Designing a nanobody against bacterial arsenate reductase

Our target was arsenate reductase, a bacterial enzyme that converts arsenate to arsenite. The site we will be looking at combines a proline-containing loop with neighbouring helices that present both nonpolar and acidic side chains.

The target sequence was: MSLTVYGIPSCGTVKKARSWLEGARRPHTFADFRQTPPSAGQVKAWVAKFGARALRNTSGGSYRALGPEKETWSEAEWTAAFADDPMLIKRPVIERDGVPVIVGWNLEDAEIKARLG

The starting nanobody was: QVQLQESGGGLVQAGGSLRLSCAASGRTLSSYRVGWFRQAPGKEREFVAAIGGYLGATNYADSVKGRFTISRDNAKNTVYLQMNSLKPEDTAVYYCAAYELLGGGDGYQYWGQGTQVTVSS

The predicted pose of the binder on its target:
Amino acid sequence: MSLTVYGIPSCGTVKKARSWLEGARRPHTFADFRQTPPSAGQVKAWVAKFGARALRNTSGGSYRALGPEKETWSEAEWTAAFADDPMLIKRPVIERDGVPVIVGWNLEDAEIKARLG
Amino acid sequence: QVQLQESGGGLVQAGGSLRLSCAASGRTLSSYRVGWFRQAPGKEREFVAAIGGYLGATNYADSVKGRFTISRDNAKNTVYLQMNSLKPEDTAVYYCAAYELLGGGDGYQYWGQGTQVTVSS
Repeated sequence: MSLTVYGIPSCGTVKKARSWLEGARRPHTFADFRQTPPSAGQVKAWVAKFGARALRNTSGGSYRALGPEKETWSEAEWTAAFADDPMLIKRPVIERDGVPVIVGWNLEDAEIKARLG
Repeated sequence: QVQLQESGGGLVQAGGSLRLSCAASGRTLSSYRVGWFRQAPGKEREFVAAIGGYLGATNYADSVKGRFTISRDNAKNTVYLQMNSLKPEDTAVYYCAAYELLGGGDGYQYWGQGTQVTVSS
């Protein structure tokens, strides 16, 4: 079993997630969105799993810099935007064996454990 | 199908400036995310800056934020990296890379051969 955590290393929620994994003795690989951006195919899989709304990082500067037309974007348009600017993606995104299982870090411990297996 | 060529590297004194160019041939870069990466001897290649093809958003590594500016000129099919307030630790080979959003591949698919930047103290 392999876990990959996607995000920005300085992000508070990413730090919390990684700390939790380390405390639970769950090894993981970290992928910095800027250095190893997700592929368009990975972003499409994440959107299919979670929906575009759940993936949007609405608290970030990248989101606020988008124009009002973002309110009418389709899931396909959001998928293209996420691939173009990974800073729009809520973090962390966690994959287990290449399959997306968690976005963000706001679940109860029992639900986290259920998704991580 | 996209070929990238960096230029503008060289030797500069600390505090100085350089402008790198990444010129593309074969296809237009207008829909590509374009990034600059750098690699110093004995170190892993690291991200420097990127500009989106779809939204034009810019991202910077923390170590260069405020000093480096990435920009795009679609008419010239060229992406620039303006490097100001250069430091000896900016010494590296600088690569530009392109990521085709609709191409289906993983990460940056096209890479230039690099241009040397050397910052002397």

Residues are numbered sequentially along each chain, not by an antibody scheme. Every structure and every effect on binding that follows was computed, and none was measured in an experiment. A script chose the replacements, and each round was compared with the working design, the best one up to that point. The starting nanobody could not be placed on the target with confidence.

Round 1. We begin with three replacements in the nanobody: Arg33 to Gly in CDR1, and Gly52 to Gln and Tyr54 to Phe in CDR2. This variant looked like a worse predicted binder than the starting design. Neither had a dependable position on the target, so there were no contacts to explain the difference, and the starting design stayed.

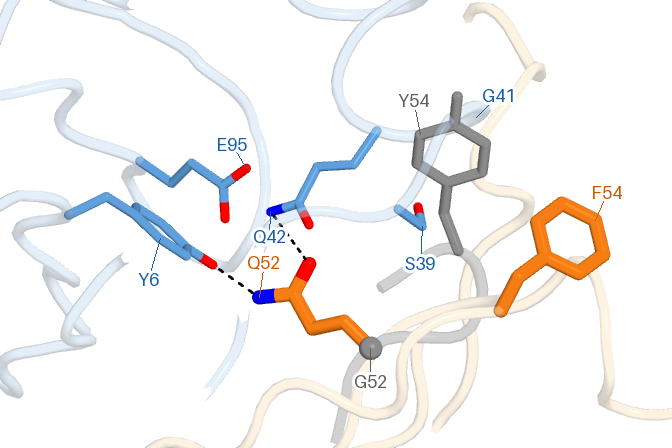
Tyr54 to Phe and Gly52 to Gln are shown with the old binder laid onto the new pose near target Tyr6, Ser39, Gly41, Gln42 and Glu95, with old side chains gray, new ones orange and target residues blue. The close-ups each come from a single predicted structure, whose polar contacts are dashed; the text goes by what most predictions agree on, which may be fewer bonds.

Round 2. For Gly103 to Ser, in CDR3, predicted affinity fell relative to the working design. Serine adds a hydroxyl and restricts the backbone, but with the placement still uncertain, we could not tie the loss to either. The replacement was dropped.

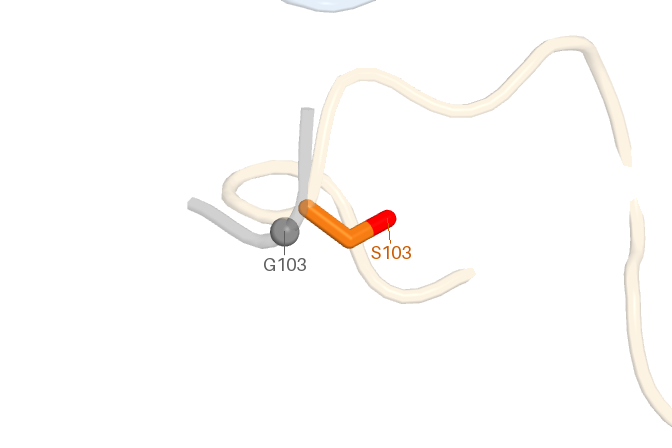
Gly103 to Ser is shown, with no target residue close enough to draw.

Round 3. Ala57 to Ser, in CDR2, seemed to help binding in the model. The nanobody now took up a defined position, with Ser57 lying against the target's Asp85 and hydrogen bonding to it. A hydroxyl can donate a hydrogen bond to a carboxylate, as alanine's methyl cannot, and that may have helped settle the loop. This became the working design.

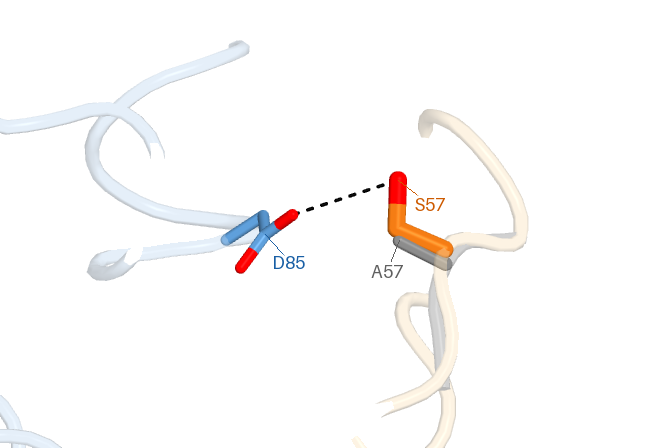
Ala57 to Ser is shown beside target Asp85.

Round 4. Versus the working design, Leu55 to Phe, also in CDR2, was predicted to bind far worse. Leucine had rested on a nonpolar patch formed by the target's Leu66, Trp73 and Ala81, while its backbone hydrogen bonded to Asp84. With phenylalanine, the whole placement became unreliable. An aromatic ring should suit such a patch, so the contacts offered no clear explanation. Leucine stayed.

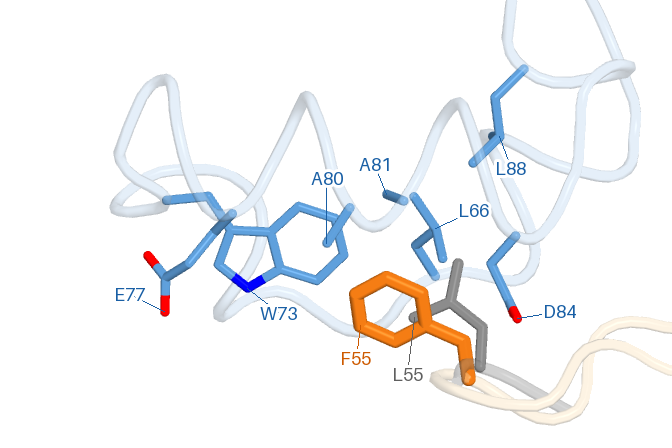
Leu55 to Phe is shown among target Leu66, Trp73, Glu77, Ala80, Ala81, Asp84 and Leu88.

Round 5. For Leu55 to Phe together with two CDR3 replacements, Tyr99 to Arg and Gly103 to Ser, predicted binding was higher. Phe55 lay against the target's Trp73, Ala81 and Asp84, giving up Leu66 but keeping the backbone bond to Asp84. Like the tyrosine, Arg99 leaned on target Pro37 and hydrogen bonded to the backbone of Pro38, while Ser103 made no lasting contact. The nanobody's Asp106 gained contact with target Thr36, and its Gly107 formed a backbone hydrogen bond with Pro37, although its Arg33 and Tyr54 drew away from Pro86 and Ala81, respectively. A better seated CDR3 may explain the gain, but no single replacement could take the credit. All three were carried forward, including two that had scored worse alone in earlier designs.

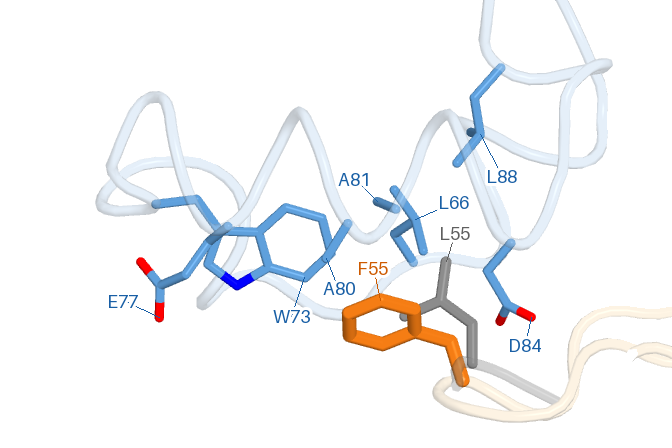
Leu55 to Phe is shown with target Leu66, Trp73, Ala81, Asp84 and their neighbours.

Round 6. After Gly105 to Ser, in CDR3, the modelled interface was plausibly more stable. Both residues only grazed the target's Ser39. The differences lay elsewhere: the nanobody's Ser103 gained a backbone hydrogen bond with target Ala40, while Ser57 lost its close packing against Asp85. Serine may have helped indirectly, by favouring a useful loop shape. It joined the working design.

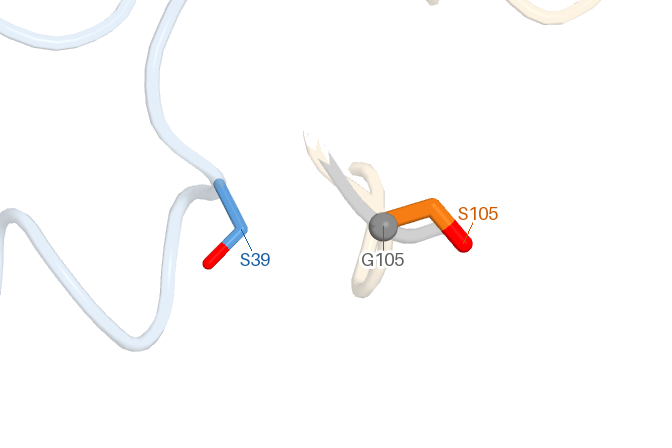
Gly105 to Ser is shown beside target Ser39.

Round 7. The variant with Gly52 to Asp, Asn59 to Asp and Gly107 to Pro looked like a far worse predicted binder, and could not be reliably placed. Gly52 had brushed the target's Asp84, and Asn59 had hydrogen bonded to Asp85 and rested on Met87, so the new negative charges may have been repelled. Proline also lacks a backbone NH and could have disturbed the bond from position 107 to target Pro37. We could not separate these effects, and nothing was kept.

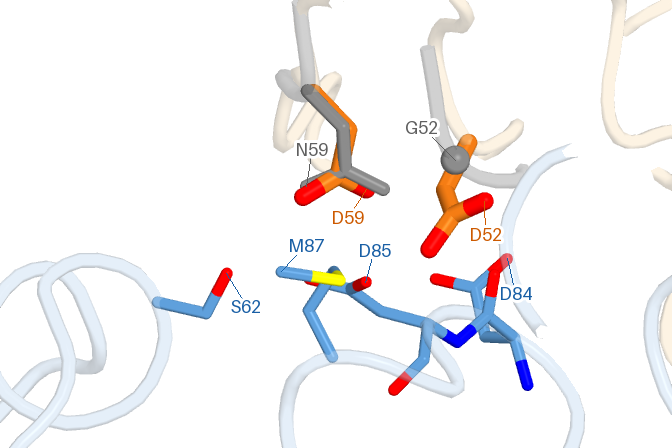
Asn59 to Asp and Gly52 to Asp are shown with the variant laid onto the earlier design's pose, near target Ser62, Asp84, Asp85 and Met87.

Round 8. For Arg33 to Lys, Phe55 to Trp and the CDR3 replacement Leu101 to Trp, predicted affinity fell sharply. Arg33 had hydrogen bonded to the backbone of the target's Asp84, and both Phe55 and Leu101 had touched that residue. The variant had no dependable placement. Two tryptophans may have crowded this area, or lysine may have lacked arginine's reach. The working design stood.

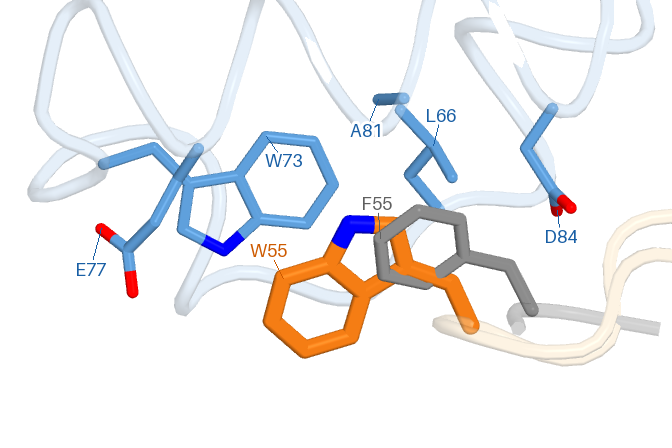
Phe55 to Trp is shown among target Leu66, Trp73, Glu77, Ala81 and Asp84.

Round 9. Gly104 to Leu, in CDR3, seemed not to matter for predicted binding. Like glycine, leucine merely skimmed the target's Ser39, and the nanobody's Phe55 lost its packing against Asp84. The added nonpolar bulk apparently found nothing to bury itself against, and glycine was retained.

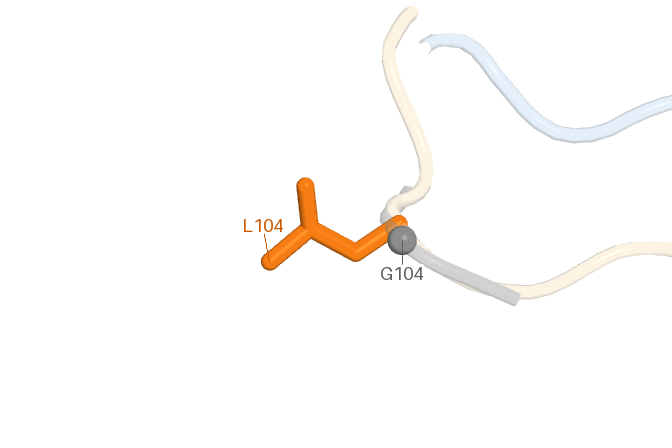
Gly104 to Leu is shown, with no target residue within drawing range.

Round 10. Versus the working design, Asp106 to Glu was predicted to bind about equally well. Aspartate had sat against the target's Thr36 and Pro38, whereas the longer glutamate reached Gln42 and hydrogen bonded to it. This looked like an even trade of contacts, and aspartate stayed.

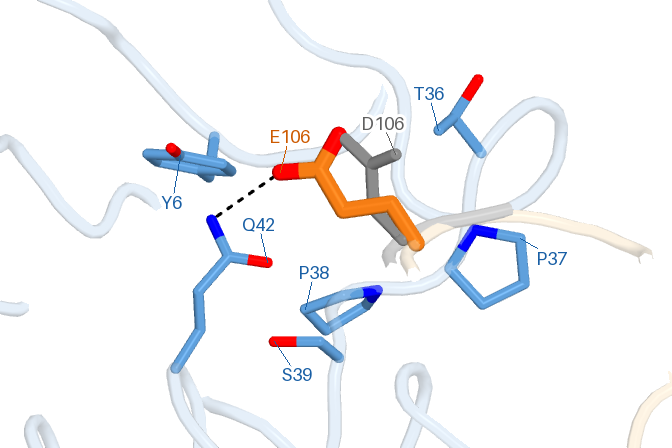
Asp106 to Glu is shown with target Thr36, Pro38, Gln42 and nearby residues.

Round 11. For Ser103 to Ala, predicted binding held steady. The hydrogen bond to the target's Ala40 survived, as it ran between backbones, and the nanobody's Leu101 picked up contact with target Ala83. The hydroxyl therefore appeared dispensable, but without a gain, serine remained.

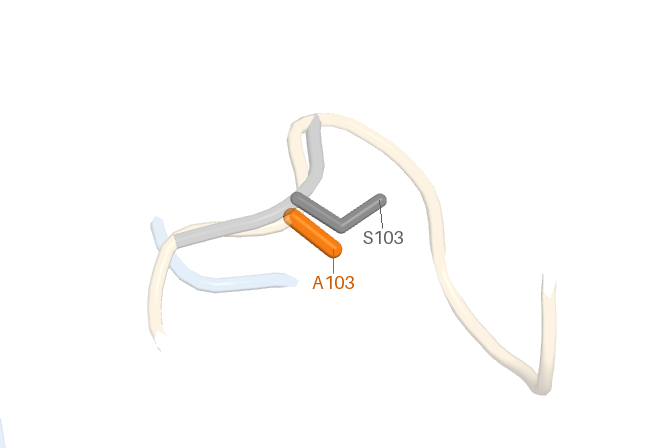
Ser103 to Ala is shown, with no target residue near enough to appear.

Round 12. After Gly107 to Ser, the modelled interface was plausibly much less stable. Glycine had joined its backbone to that of the target's Pro37, and with serine the nanobody lost its defined position. That close approach may leave no room for a side chain, or may need a backbone shape that glycine adopts most easily. Glycine stayed.

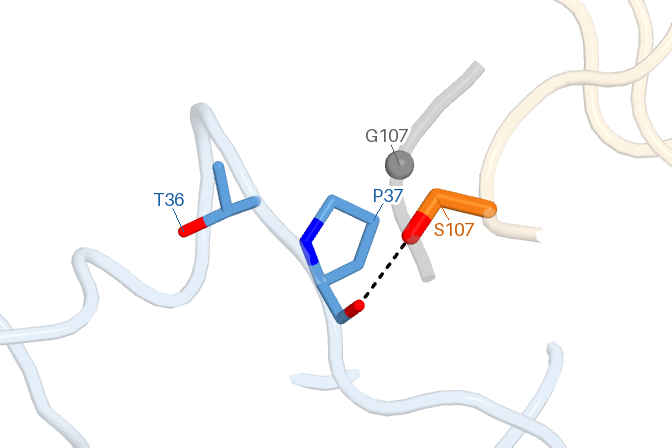
Gly107 to Ser is shown beside target Thr36 and Pro37.

Round 13. The Asn59 to Ser variant, altered in CDR2, looked like a worse predicted binder than the working design. Asparagine had hydrogen bonded to the target's Asp85 and rested on Met87. Serine lost that bond and hardly reached Met87, which suggested that it was too short. It was not kept.

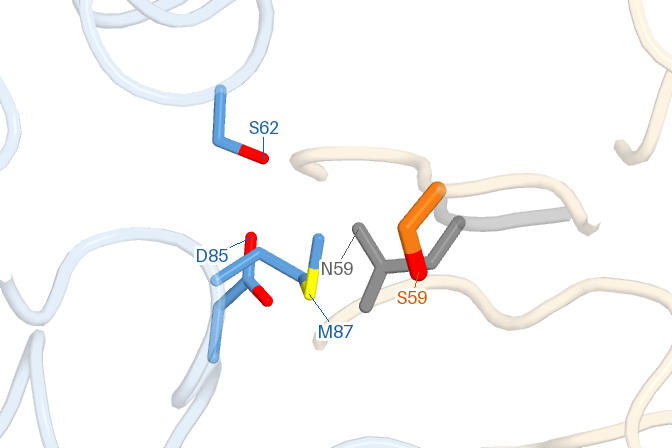
Asn59 to Ser is shown near target Ser62, Asp85 and Met87.

Round 14. For Phe55 to Thr, predicted affinity fell steeply. The nanobody sat differently on the target, with threonine keeping the backbone bond to Asp84, adding another hydrogen bond to it, and lying against Asp84 and Asp85. The ring's contacts with Trp73 and Ala81 were gone. Polar contacts apparently could not make up for leaving that nonpolar patch, so phenylalanine remained.

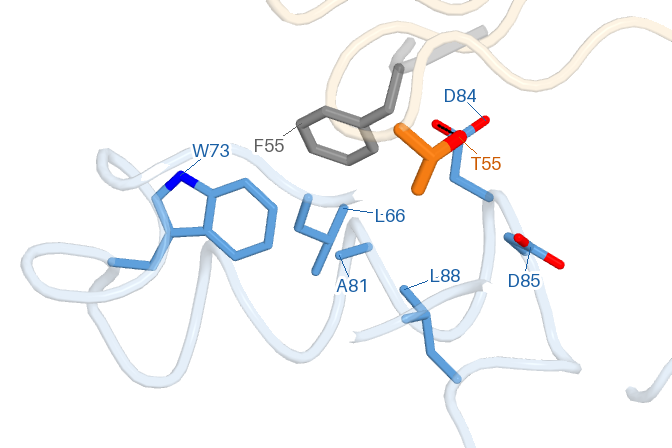
Phe55 to Thr is shown among target Leu66, Trp73, Ala81, Asp84, Asp85 and Leu88.

Round 15. Together, Gly53 to Gln, Phe55 to Ile and Gly107 to Tyr seemed to hurt predicted binding badly. Gln53, in CDR2, kept glycine's backbone bond to the target's Asp84, but Ile55 left Trp73 and Ala81 for Ser62, Ala65, Leu66 and Asp85. Tyr107 lost the bond to target Pro37, and the nanobody's framework residues Phe37, Arg45 and Phe47 all let go of target Gln35. This fitted the sensitivity already seen at positions 55 and 107, though the blame could not be divided. None was kept.

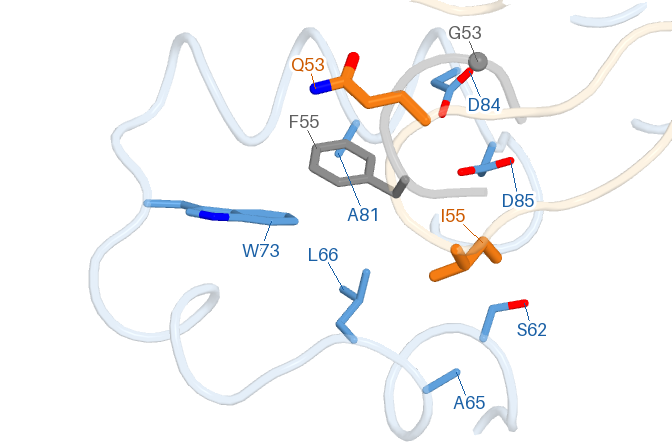
Phe55 to Ile and Gly53 to Gln are shown with target Ser62, Ala65, Leu66, Trp73, Ala81, Asp84 and Asp85.

Round 16. Versus the working design, the combination of Tyr54 to Leu, Ser57 to Thr and Asp106 to Glu was predicted to bind far worse. Tyr54 had lain against the target's Asp84 and bonded to it through the backbone, and Ser57 had hydrogen bonded to Asp85. The variant could not be placed with any certainty. Glu106 had been neutral alone, so suspicion fell on the CDR2 pair, although the contacts did not reveal a cause. The working design was unchanged.

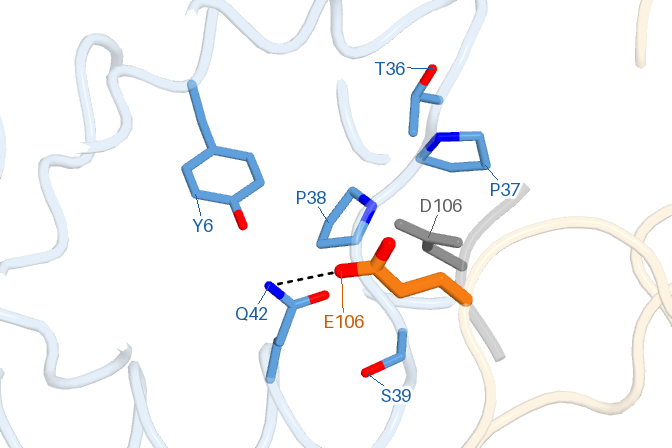
Asp106 to Glu is shown near target Tyr6, Thr36, Pro37, Pro38, Ser39 and Gln42.

Round 17. For Tyr54 to Arg, Ser57 to Phe and Leu101 to Pro, predicted binding was higher. Phe57 exchanged the hydrogen bond to the target's Asp85 for a seat on Ser62, Ala65 and Leu66. Arg54 lay against Asp84, where its positive charge should be welcome. Pro101 lost leucine's contact with Asp84, while the neighbouring Leu102 met target Ala80. The nanobody's Arg33, Gly53, residue 54 and Phe55 all lost their hydrogen bonds with Asp84. Broader nonpolar contact may have outweighed those losses, but none of these replacements was tested alone. All three were kept.

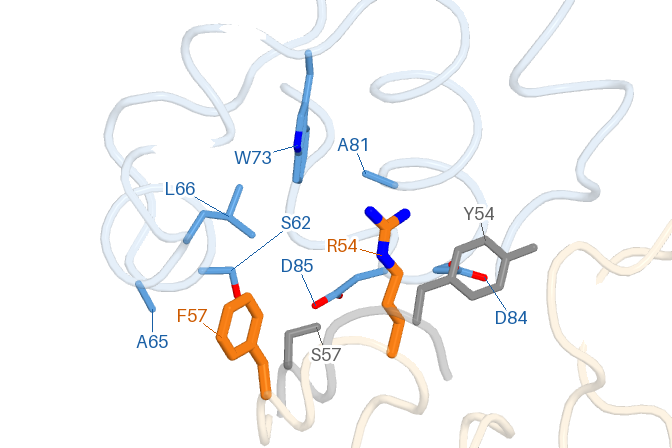
Tyr54 to Arg and Ser57 to Phe are shown with target Ser62, Ala65, Leu66, Trp73, Ala81, Asp84 and Asp85.

That last variant was the best overall, with a confidently modelled interface and far better predicted binding than the start. It carried Arg54, Phe55, Phe57, Arg99, Pro101, Ser103 and Ser105.

Its sequence was: QVQLQESGGGLVQAGGSLRLSCAASGRTLSSYRVGWFRQAPGKEREFVAAIGGRFGFTNYADSVKGRFTISRDNAKNTVYLQMNSLKPEDTAVYYCAAREPLSGSDGYQYWGQGTQVTVSS

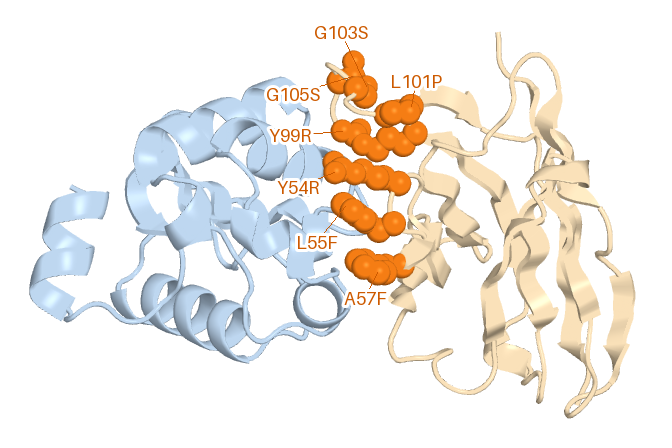
The whole final complex is shown with the target pale blue, the binder pale orange and the side chains that differ from the start as orange spheres.

So what did this target want from a binder? On its helices, the predictions favoured nonpolar cover, with the nanobody's Phe55 on Leu66, Trp73 and Ala81, Phe57 on Ser62, Ala65 and Leu66, and Leu102 on Ala80. Beside the acidic pair they favoured positive partners, with Arg54 against target Asp84 and Arg33 in a salt bridge with Asp85. At position 59 they preferred asparagine to serine, and its amide ended up bonded to target Arg34, with the side chain resting on Met87.

Along the target's loop, the predictions favoured a close backbone fit. The nanobody's Gly107 bonded to Pro37, Ser103 to Ala40 and Arg99 to the backbone of Pro38, supported by Asp106 and Tyr108. Its framework residues Phe37, Arg45, Phe47 and Tyr60 held target Arg34 and Gln35. Positions 103, 104 and 106 tolerated some change.

The predictions argued against any side chain at 107 and a small polar residue at 55 and, less certainly, against acids near the target's Asp84 and Asp85 or tryptophans crowded around Asp84. They also favoured judging each replacement in context, since Phe55 was a setback alone and part of a gain in company.